The starting design is an 85-residue helical minibinder that rests mainly through its fourth helix against the target, an antibiotic biosynthesis monooxygenase from an unclassified Novosphingobium. The structures and every effect reported here come from computer prediction, not from measurement.

Target sequence: MALVHSYQLIARPGSESALGAALEALGEAAKAIAGSQGAMVLQDRKEPQKFLFLEFWDGEESRKAAGSQLPKEVMGQIMAALGGPLQMADWDRLAG

Starting binder: SSVEEGERLEERILEEGLDMEKVKKLLDELEEVVERAGTKKELERFRELKREFLRKVAGVEDPWEYAAAFGNFIFNAKKVVKKLQ

Co-folded model of the target and the binder:
């Protein structure tokens, strides 16, 4: 079953642009991984510190293999920009 | 001040992020600040947060799971650091 992993992130005050840039770089890296069906970086229109990052995968096996392929330097940039708890969720991709 | 010292250590922890050897050393340094400048309850809380973080990241290969544990630790540790004398 195709699936989506979602990540809700909150940037530290003043790090909104840095977080957005790091997420864009992560999305480009994720798209190059086998089994990826895309990535999206979304920023809340009213609260610019809030971001939603979506990873699209053709199956659970591809997602499980992908974690070690995510660039550590980019993950470090994301971590350095965080200002609150990170929320994660998994979804079956029913359409789209 | 002890708050400022704690906040500088938090910034260094954020910068070292994925370097667990350096993060562990910085966590020990931050614990010493809390022991010196905090109440017994603040120290107990910090030790609990540190233990839970280290337990949660042990053997984790998914960097998103690591980032989640790291962010939760930093967010809660800042609350302790802001209370130091």
């Amino acid at each position: 079953m195709a699936l989506v992993h979602s990540y809700q992130l909150i940037a530290r005050p003043g790090s909104e642009s840095a977080l957005g840039a790091a997420l864009e770089a992560l999305g480009e890296a994720a798209k190059a991984i086998a089994g990826s069906q895309g990535a999206m970086v979304l920023q809340d229109r009213k609260e610019p510190q809030k971001f939603l990052f979506l990873e699209f995968w053709d199956g659970e096996e591809s997602r499980k293999a992908a974690g070690s392929q995510l660039p550590k330097e980019v993950m470090g940039q994301i971590m350095a920009a965080l200002g609150g708890p990170l929320q994660m969720a998994d979804w079956d991709r029913l359409a789209g | 001040s002890s708050v400022e010292e704690g906040e500088r250590l938090e910034e260094r922890i954020l910068e070292e992020g994925l370097d667990m050897e350096k993060v562990k050393k910085l966590l020990d340094e931050l614990e010493e600040v809390v022991e010196r400048a905090g109440t017994k309850k603040e120290l107990e809380r910090f030790r609990e947060l540190k233990r839970e973080f280290l337990r949660k990241v042990a053997g984790v290969e998914d960097p998103w799971e690591y980032a989640a544990a790291f962010g939760n630790f930093i967010f809660n540790a800042k609350k302790v650091v802001k209370k130091l004398q």

Near the beginning of helix 4, the binder's Trp64 reaches into a pocket lined by the target's Tyr7, Leu9, Leu26, Phe53, Met75 and Leu86, and hydrogen bonds to target Glu55. Binder residues Leu18, Tyr66, Ala67 and Phe70 gather around the target's Met79, while the binder's Pro63, Ala68 and Phe75 extend the nonpolar surface. Salt bridges join binder Glu11 to target Arg12 and binder Asp62 to target Arg63. Each variant is built on and compared with the best design so far, called the reference.

W64I/A68D is predicted to weaken binding sharply. The binder can no longer be placed reliably on the target, so only the old contacts offer clues. Isoleucine lacks tryptophan's broad ring and its hydrogen bond donor, and aspartate puts a charge where Ala68 meets the target's Leu86 and Met88. Either could be costly, and the starting design remains the reference.

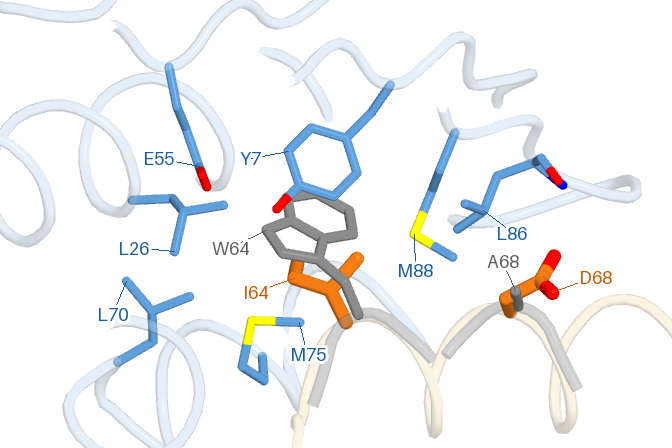
W64I/A68D with target residues including Tyr7, Glu55, Leu86 and Met88, showing old side chains in gray, new ones in orange and the target's in blue. These views use one predicted model apiece and draw its polar contacts as dashes; a bond that most other predictions lack is treated as absent in the text.

With F75H, computed binding goes up. Phe75 on helix 4 lies against Gly84 and Pro85 in a target loop, and histidine retains the Pro85 contact. Elsewhere, new packing appears between binder Glu11 and target Arg12, binder Leu14 and target Met79, and binder Leu18 and target Gly76. A smaller, more polar ring may suit this loop and let the binder settle closer. This variant becomes the reference.

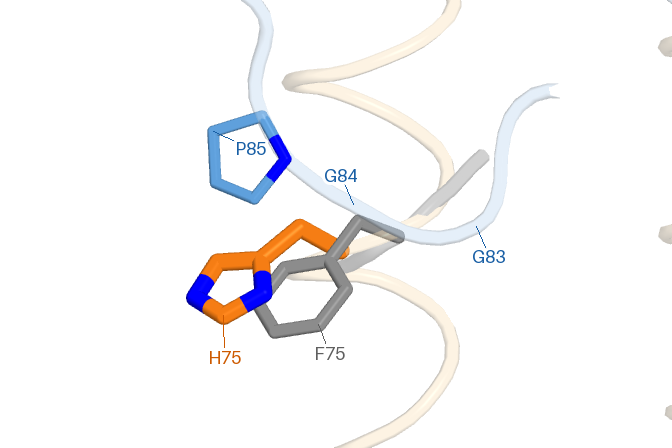
F75H beside the target's Gly83, Gly84 and Pro85.

N76E/K79E is predicted to strengthen binding. Neither of these helix 4 positions has a lasting contact with the target before or after, so contacts do not explain the gain. The added negative charge might alter longer-range electrostatics or the helix itself. Both mutations are carried forward with F75H in the new reference.

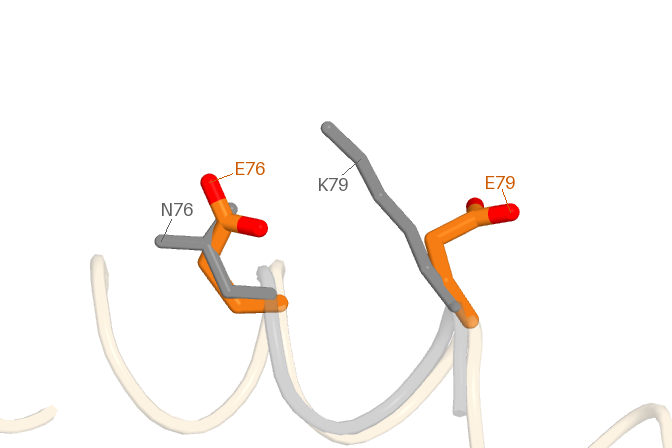
N76E/K79E on the binder, with no target residue near enough to draw.

For A67I/K78E, computed binding drops steeply. Ala67 on helix 4 touches the target's Met79, and isoleucine also reaches target Met75 and Leu86. Binder position 78 stays out of the interface in either form. The extra contacts may reflect crowding, since a bulky, branched side chain now occupies the place of a methyl group. Neither mutation is kept.

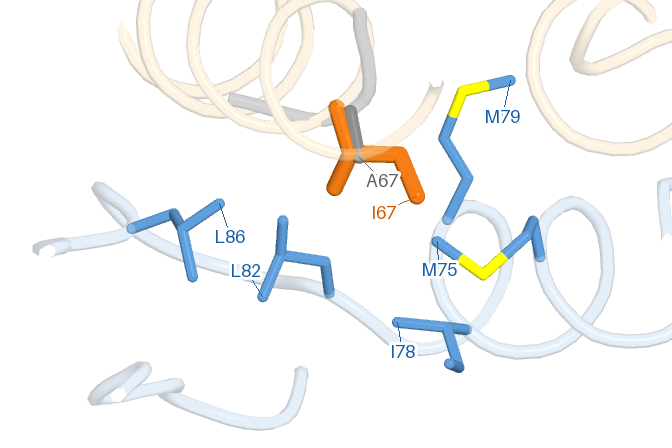
A67I among the target's Met75, Ile78, Met79, Leu82 and Leu86.

Combining L18G/A67I greatly weakens predicted binding. Leu18, in a binder loop, lies across Lys72, Gly76 and Met79 of a target helix, whereas glycine only grazes Met79. Ile67 meanwhile presses against target Met75, Ile78, Met79 and Leu86. Lost packing at one site and excess bulk at the other could both contribute.

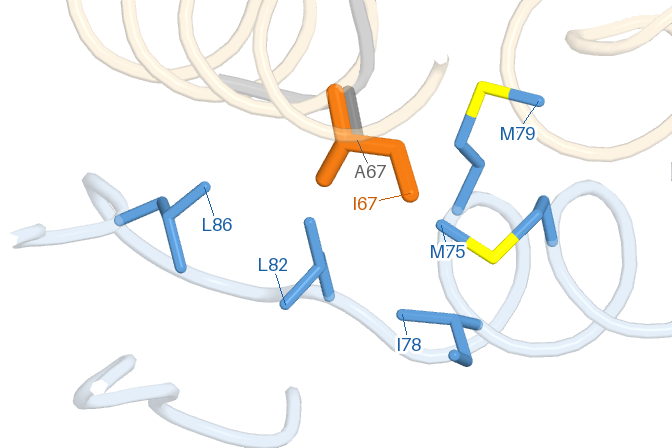
The A67I mutation of L18G/A67I, near target Met75, Ile78, Met79 and Leu86.

E32R/Y66K sends computed binding far down. Position 32 on binder helix 2 makes no regular contact with the target as either residue. On helix 4, Tyr66 leans on the target's Met79, and lysine gives up that contact; binder Leu18 also parts from target Lys72. Aromatic rings pair well with methionine, which makes Y66K the likelier cause, though this variant cannot separate the two.

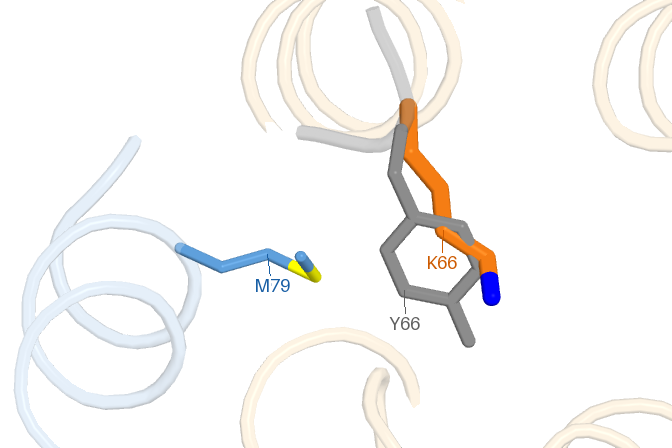
Y66K next to the target's Met79.

The E32R/A67I variant is predicted to bind much more weakly. Arg32 again has no consistent partner on the target, while Ile67 spreads beyond target Met79 to Met75, Ile78 and Leu86. Suspicion grows around the isoleucine, although so far it has always come with another mutation.

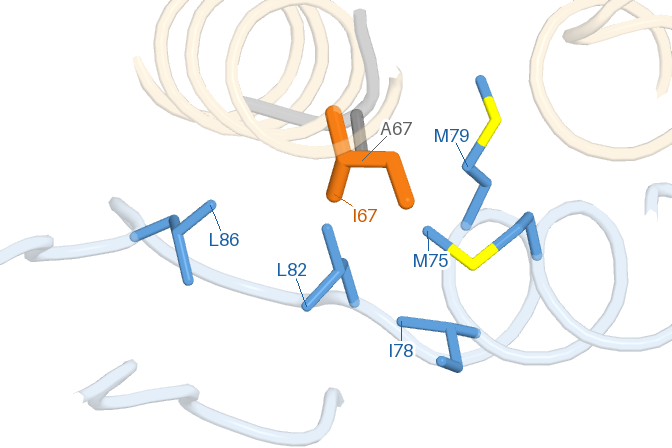
The A67I mutation of E32R/A67I, facing target Met75, Ile78, Met79 and Leu86.

A67I on its own brings a large fall in computed binding. Isoleucine adds contacts with the target's Met75 and Leu86, and on binder helix 1, Leu14 replaces Glu11 in packing against target Arg12. This mutation is therefore enough to cause a heavy loss without its earlier partners. The surroundings are hydrophobic, but alanine probably lets the helix sit at a distance that isoleucine cannot match.

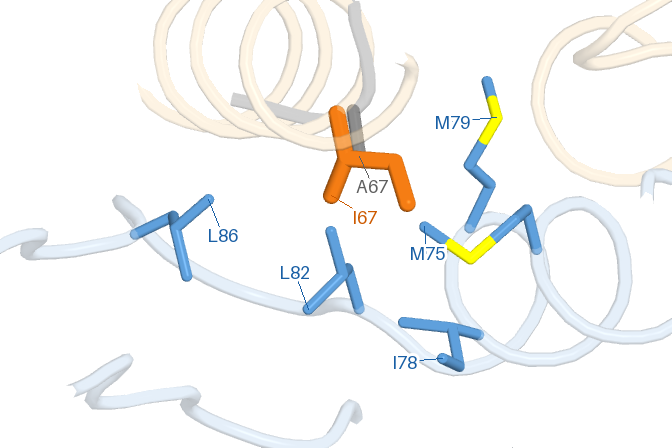
A67I alone, with target Met75, Met79 and Leu86 among its neighbors.

With Y66K/A69V, predicted binding weakens severely, and the complex has no dependable arrangement. The variant removes the ring that meets the target's Met79 and changes Ala69, which has no sustained target contact. Valine is less comfortable in a helix than alanine, so it could compound the loss of the tyrosine.

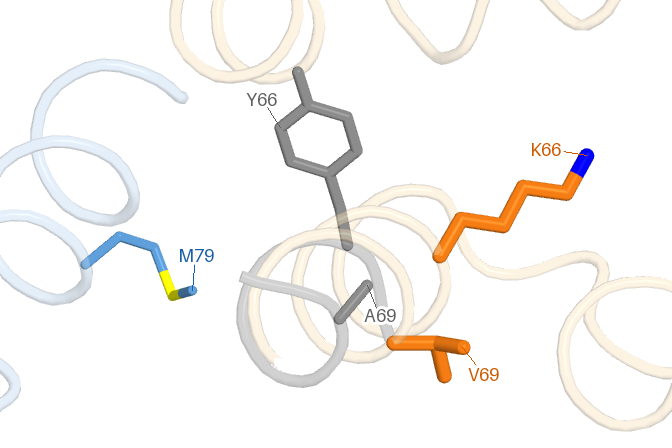
Y66K/A69V shown with the target's Met79.

E61K/A67I lowers computed binding by a wide margin. The charge reversal falls in the binder loop before helix 4, where neither side chain engages the target steadily. Ile67 once more meets target Met75, Met79 and Leu86. The result resembles that of A67I alone, with no sign of rescue by the lysine.

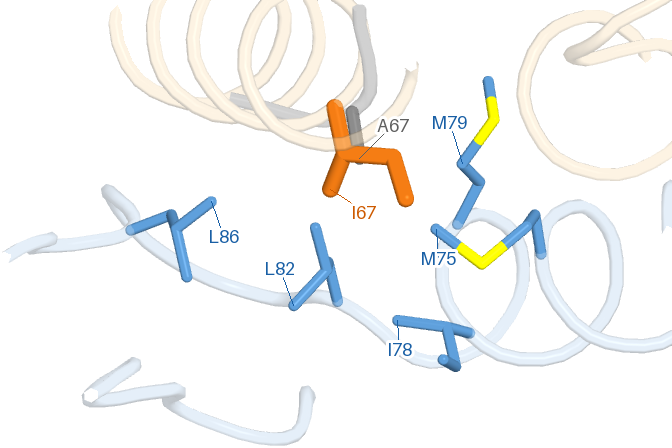
The A67I mutation of E61K/A67I, beside target Met75, Met79 and Leu86.

E15V/W64S is expected to weaken binding drastically, and it leaves the binder's placement uncertain. Glu15 on helix 1 only brushes the target's Ala80, whereas Trp64 occupies the hydrophobic pocket and bonds to target Glu55. Serine would leave most of that space empty, making it the more plausible source of the loss.

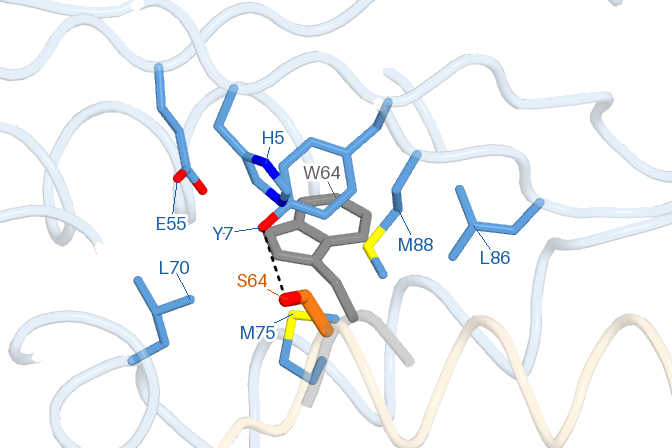
W64S amid target residues including Tyr7, Glu55, Met75 and Leu86.

Under L14R/P63I, computed binding goes down markedly. Leu14 on helix 1 contacts the target's Met79. Arginine instead hydrogen bonds to the backbone of target Leu82 and lies against target Arg12, bringing two positive charges together. At the start of helix 4, Ile63 keeps proline's contacts with target Leu70 and Met75 but trades packing against Gly67 for a hydrogen bond between the backbones. Charge repulsion or the loss of proline's rigidity may outweigh the new bonds.

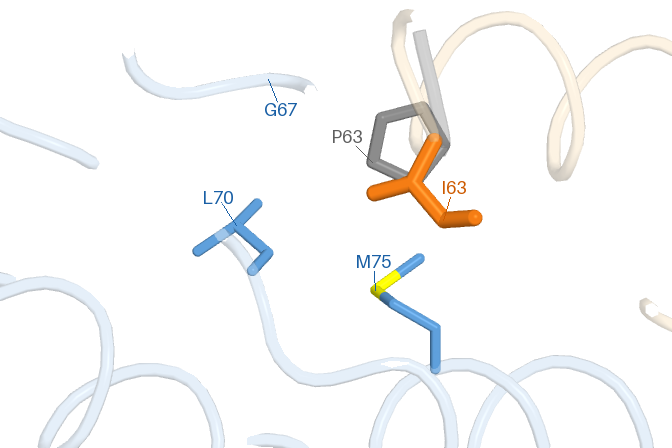
P63I alongside the target's Gly67, Leu70 and Met75.

Y66K by itself is predicted to weaken binding greatly. Lysine fails to hold tyrosine's contact with target Met79. The effect spreads, as binder Leu18 also loses Met79 and binder Pro63 loses target Leu70. The ring seems to support the packing around it, and its removal could account for both earlier results involving Y66K.

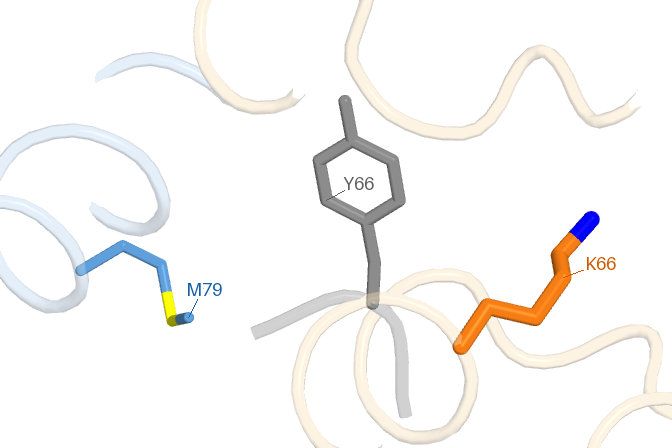
The single mutation Y66K and the target's Met79.

For L18Q/H75E, computed binding falls a long way. Gln18 stays against the target's Lys72 and Gly76 and adds a hydrogen bond to the Lys72 backbone, but it loses Met79. Glu75 touches target Gly84 and Pro85, just as His75 does in the current reference. A polar bond may be a poor substitute for leucine's cover over the methionine, though the new charge at binder position 75 could also matter.

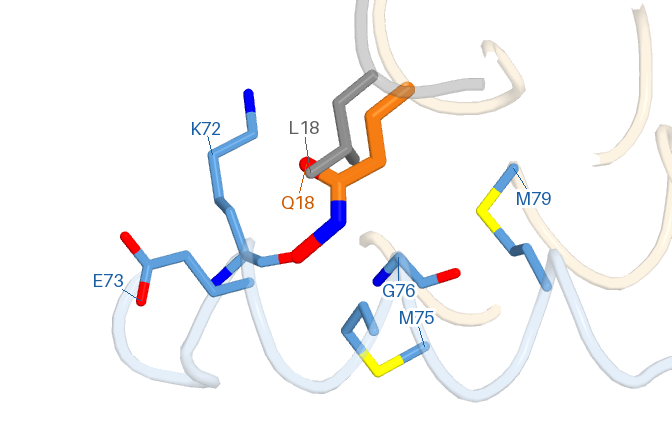
L18Q near target residues including Lys72, Gly76 and Met79.

P63V/G71S weakens predicted binding, though less severely than the other losses so far. Val63 forms a backbone hydrogen bond with target Gly67 and retains target Leu70 and Met75. Gly71 on helix 4 just skims the target's Leu82, Gly84 and Pro85, and serine there hydrogen bonds to the backbone of target Leu86. These added bonds do not explain the decline. Proline's fixed shape or glycine's small size may be worth more, and the reference stands.

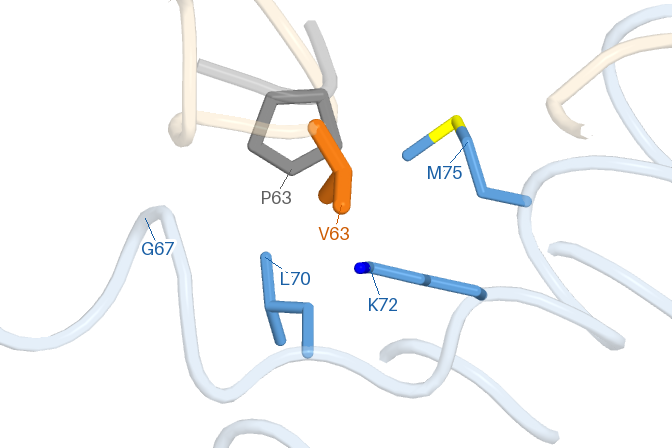
P63V with the target's Gly67, Leu70, Lys72 and Met75.

E11F/Y66V cuts computed binding deeply, and no trustworthy bound arrangement emerges. Phenylalanine removes the binder's negative charge beside target Arg12, while valine offers a much shorter reach toward target Met79 than tyrosine. Being hydrophobic may not be sufficient at binder position 66, but the paired mutation leaves that open.

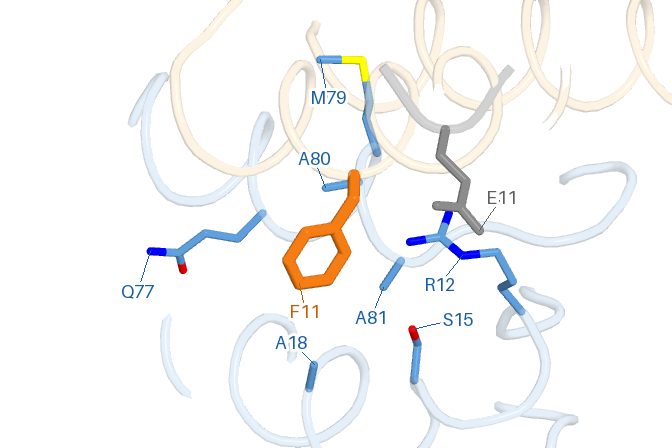
E11F, laid onto the earlier design's pose, near target residues including Arg12, Met79 and Ala80.

With W64I/H75E, binding is predicted to be far weaker. Ile64 still reaches the target's Tyr7, Leu26, Phe53 and Leu86, but loses Leu9, Met75 and the hydrogen bond to Glu55. The binder shifts, with its Glu75 forming a salt bridge to target Arg12 and its Asp62 hydrogen bonding to target His5 and Tyr7. A plausible reading is that these polar contacts cannot make up for an underfilled pocket, although neither mutation is tested alone.

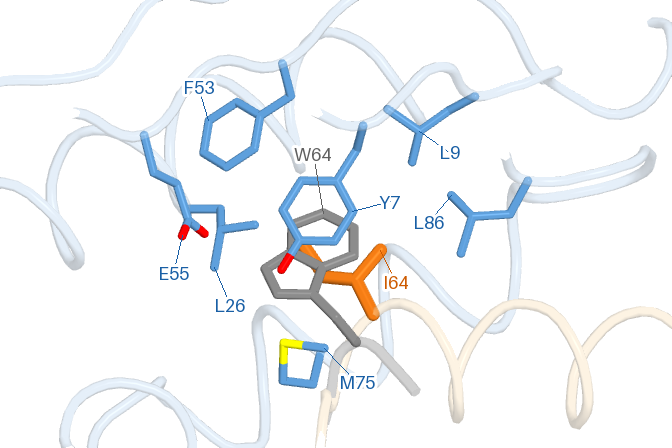
W64I surrounded by target residues including Tyr7, Leu9, Phe53, Glu55 and Met75.

G71L makes computed binding plunge, leaving the binder without a well-defined position. Glycine has no side chain to accommodate where helix 4 passes the target's Leu82, Gly84 and Pro85. Leucine probably collides with that loop, and the mutation is not kept.

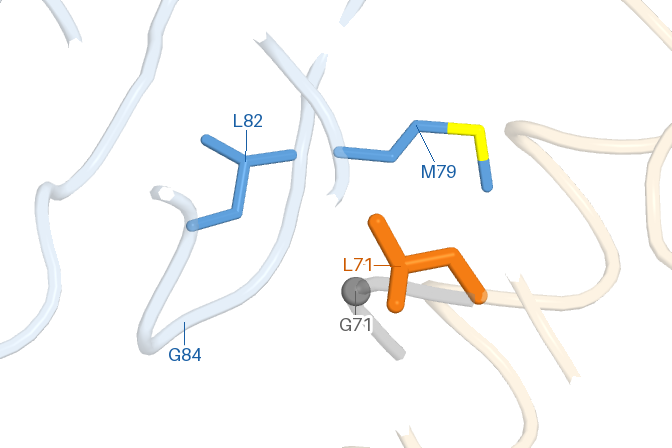
G71L next to the target's Met79, Leu82 and Gly84.

The best design overall carries F75H/N76E/K79E and is predicted to bind much more strongly than the start, with a confidently modelled interface.

Final binder: SSVEEGERLEERILEEGLDMEKVKKLLDELEEVVERAGTKKELERFRELKREFLRKVAGVEDPWEYAAAFGNFIHEAKEVVKKLQ

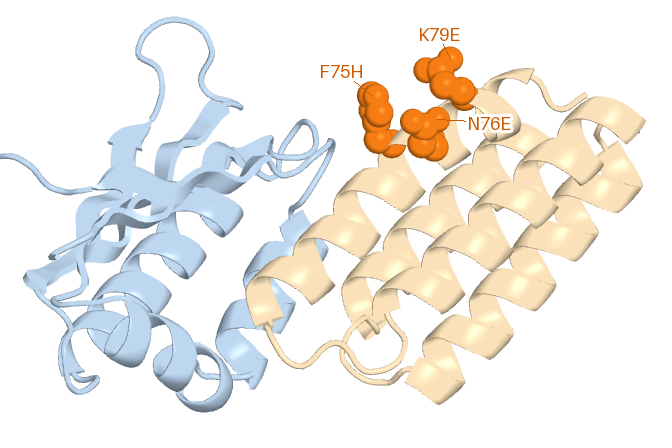
The whole final complex, with the target in pale blue, the binder in pale orange and the side chains of F75H/N76E/K79E as orange spheres.

For this target, the predictions favor a binder that fills the hydrophobic pocket and surrounds the target's Met79. Binder Trp64 supplies both bulk for the pocket and a hydrogen bond to target Glu55. Around the methionine, the favored binder residues are an aromatic Tyr66 and nonpolar Leu14, Leu18 and Phe70, with the firmest evidence for the tyrosine and no test of the phenylalanine. Between these large side chains, helix 4 does best with small ones at Ala67 and Gly71, and probably Ala68. Binder Pro63 and the acidic Glu11 and Asp62, which face target arginines, complete the modelled interface.

The predicted gains lie farther along helix 4, with histidine at position 75 and the pair of glutamates at 76 and 79. The changes to avoid are added bulk at binder positions 67 and 71, lysine at 66 and, judging from paired mutations, smaller residues at 64 or the loss of the leucines that cover target Met79. Extra contacts and hydrogen bonds do not in themselves raise computed binding.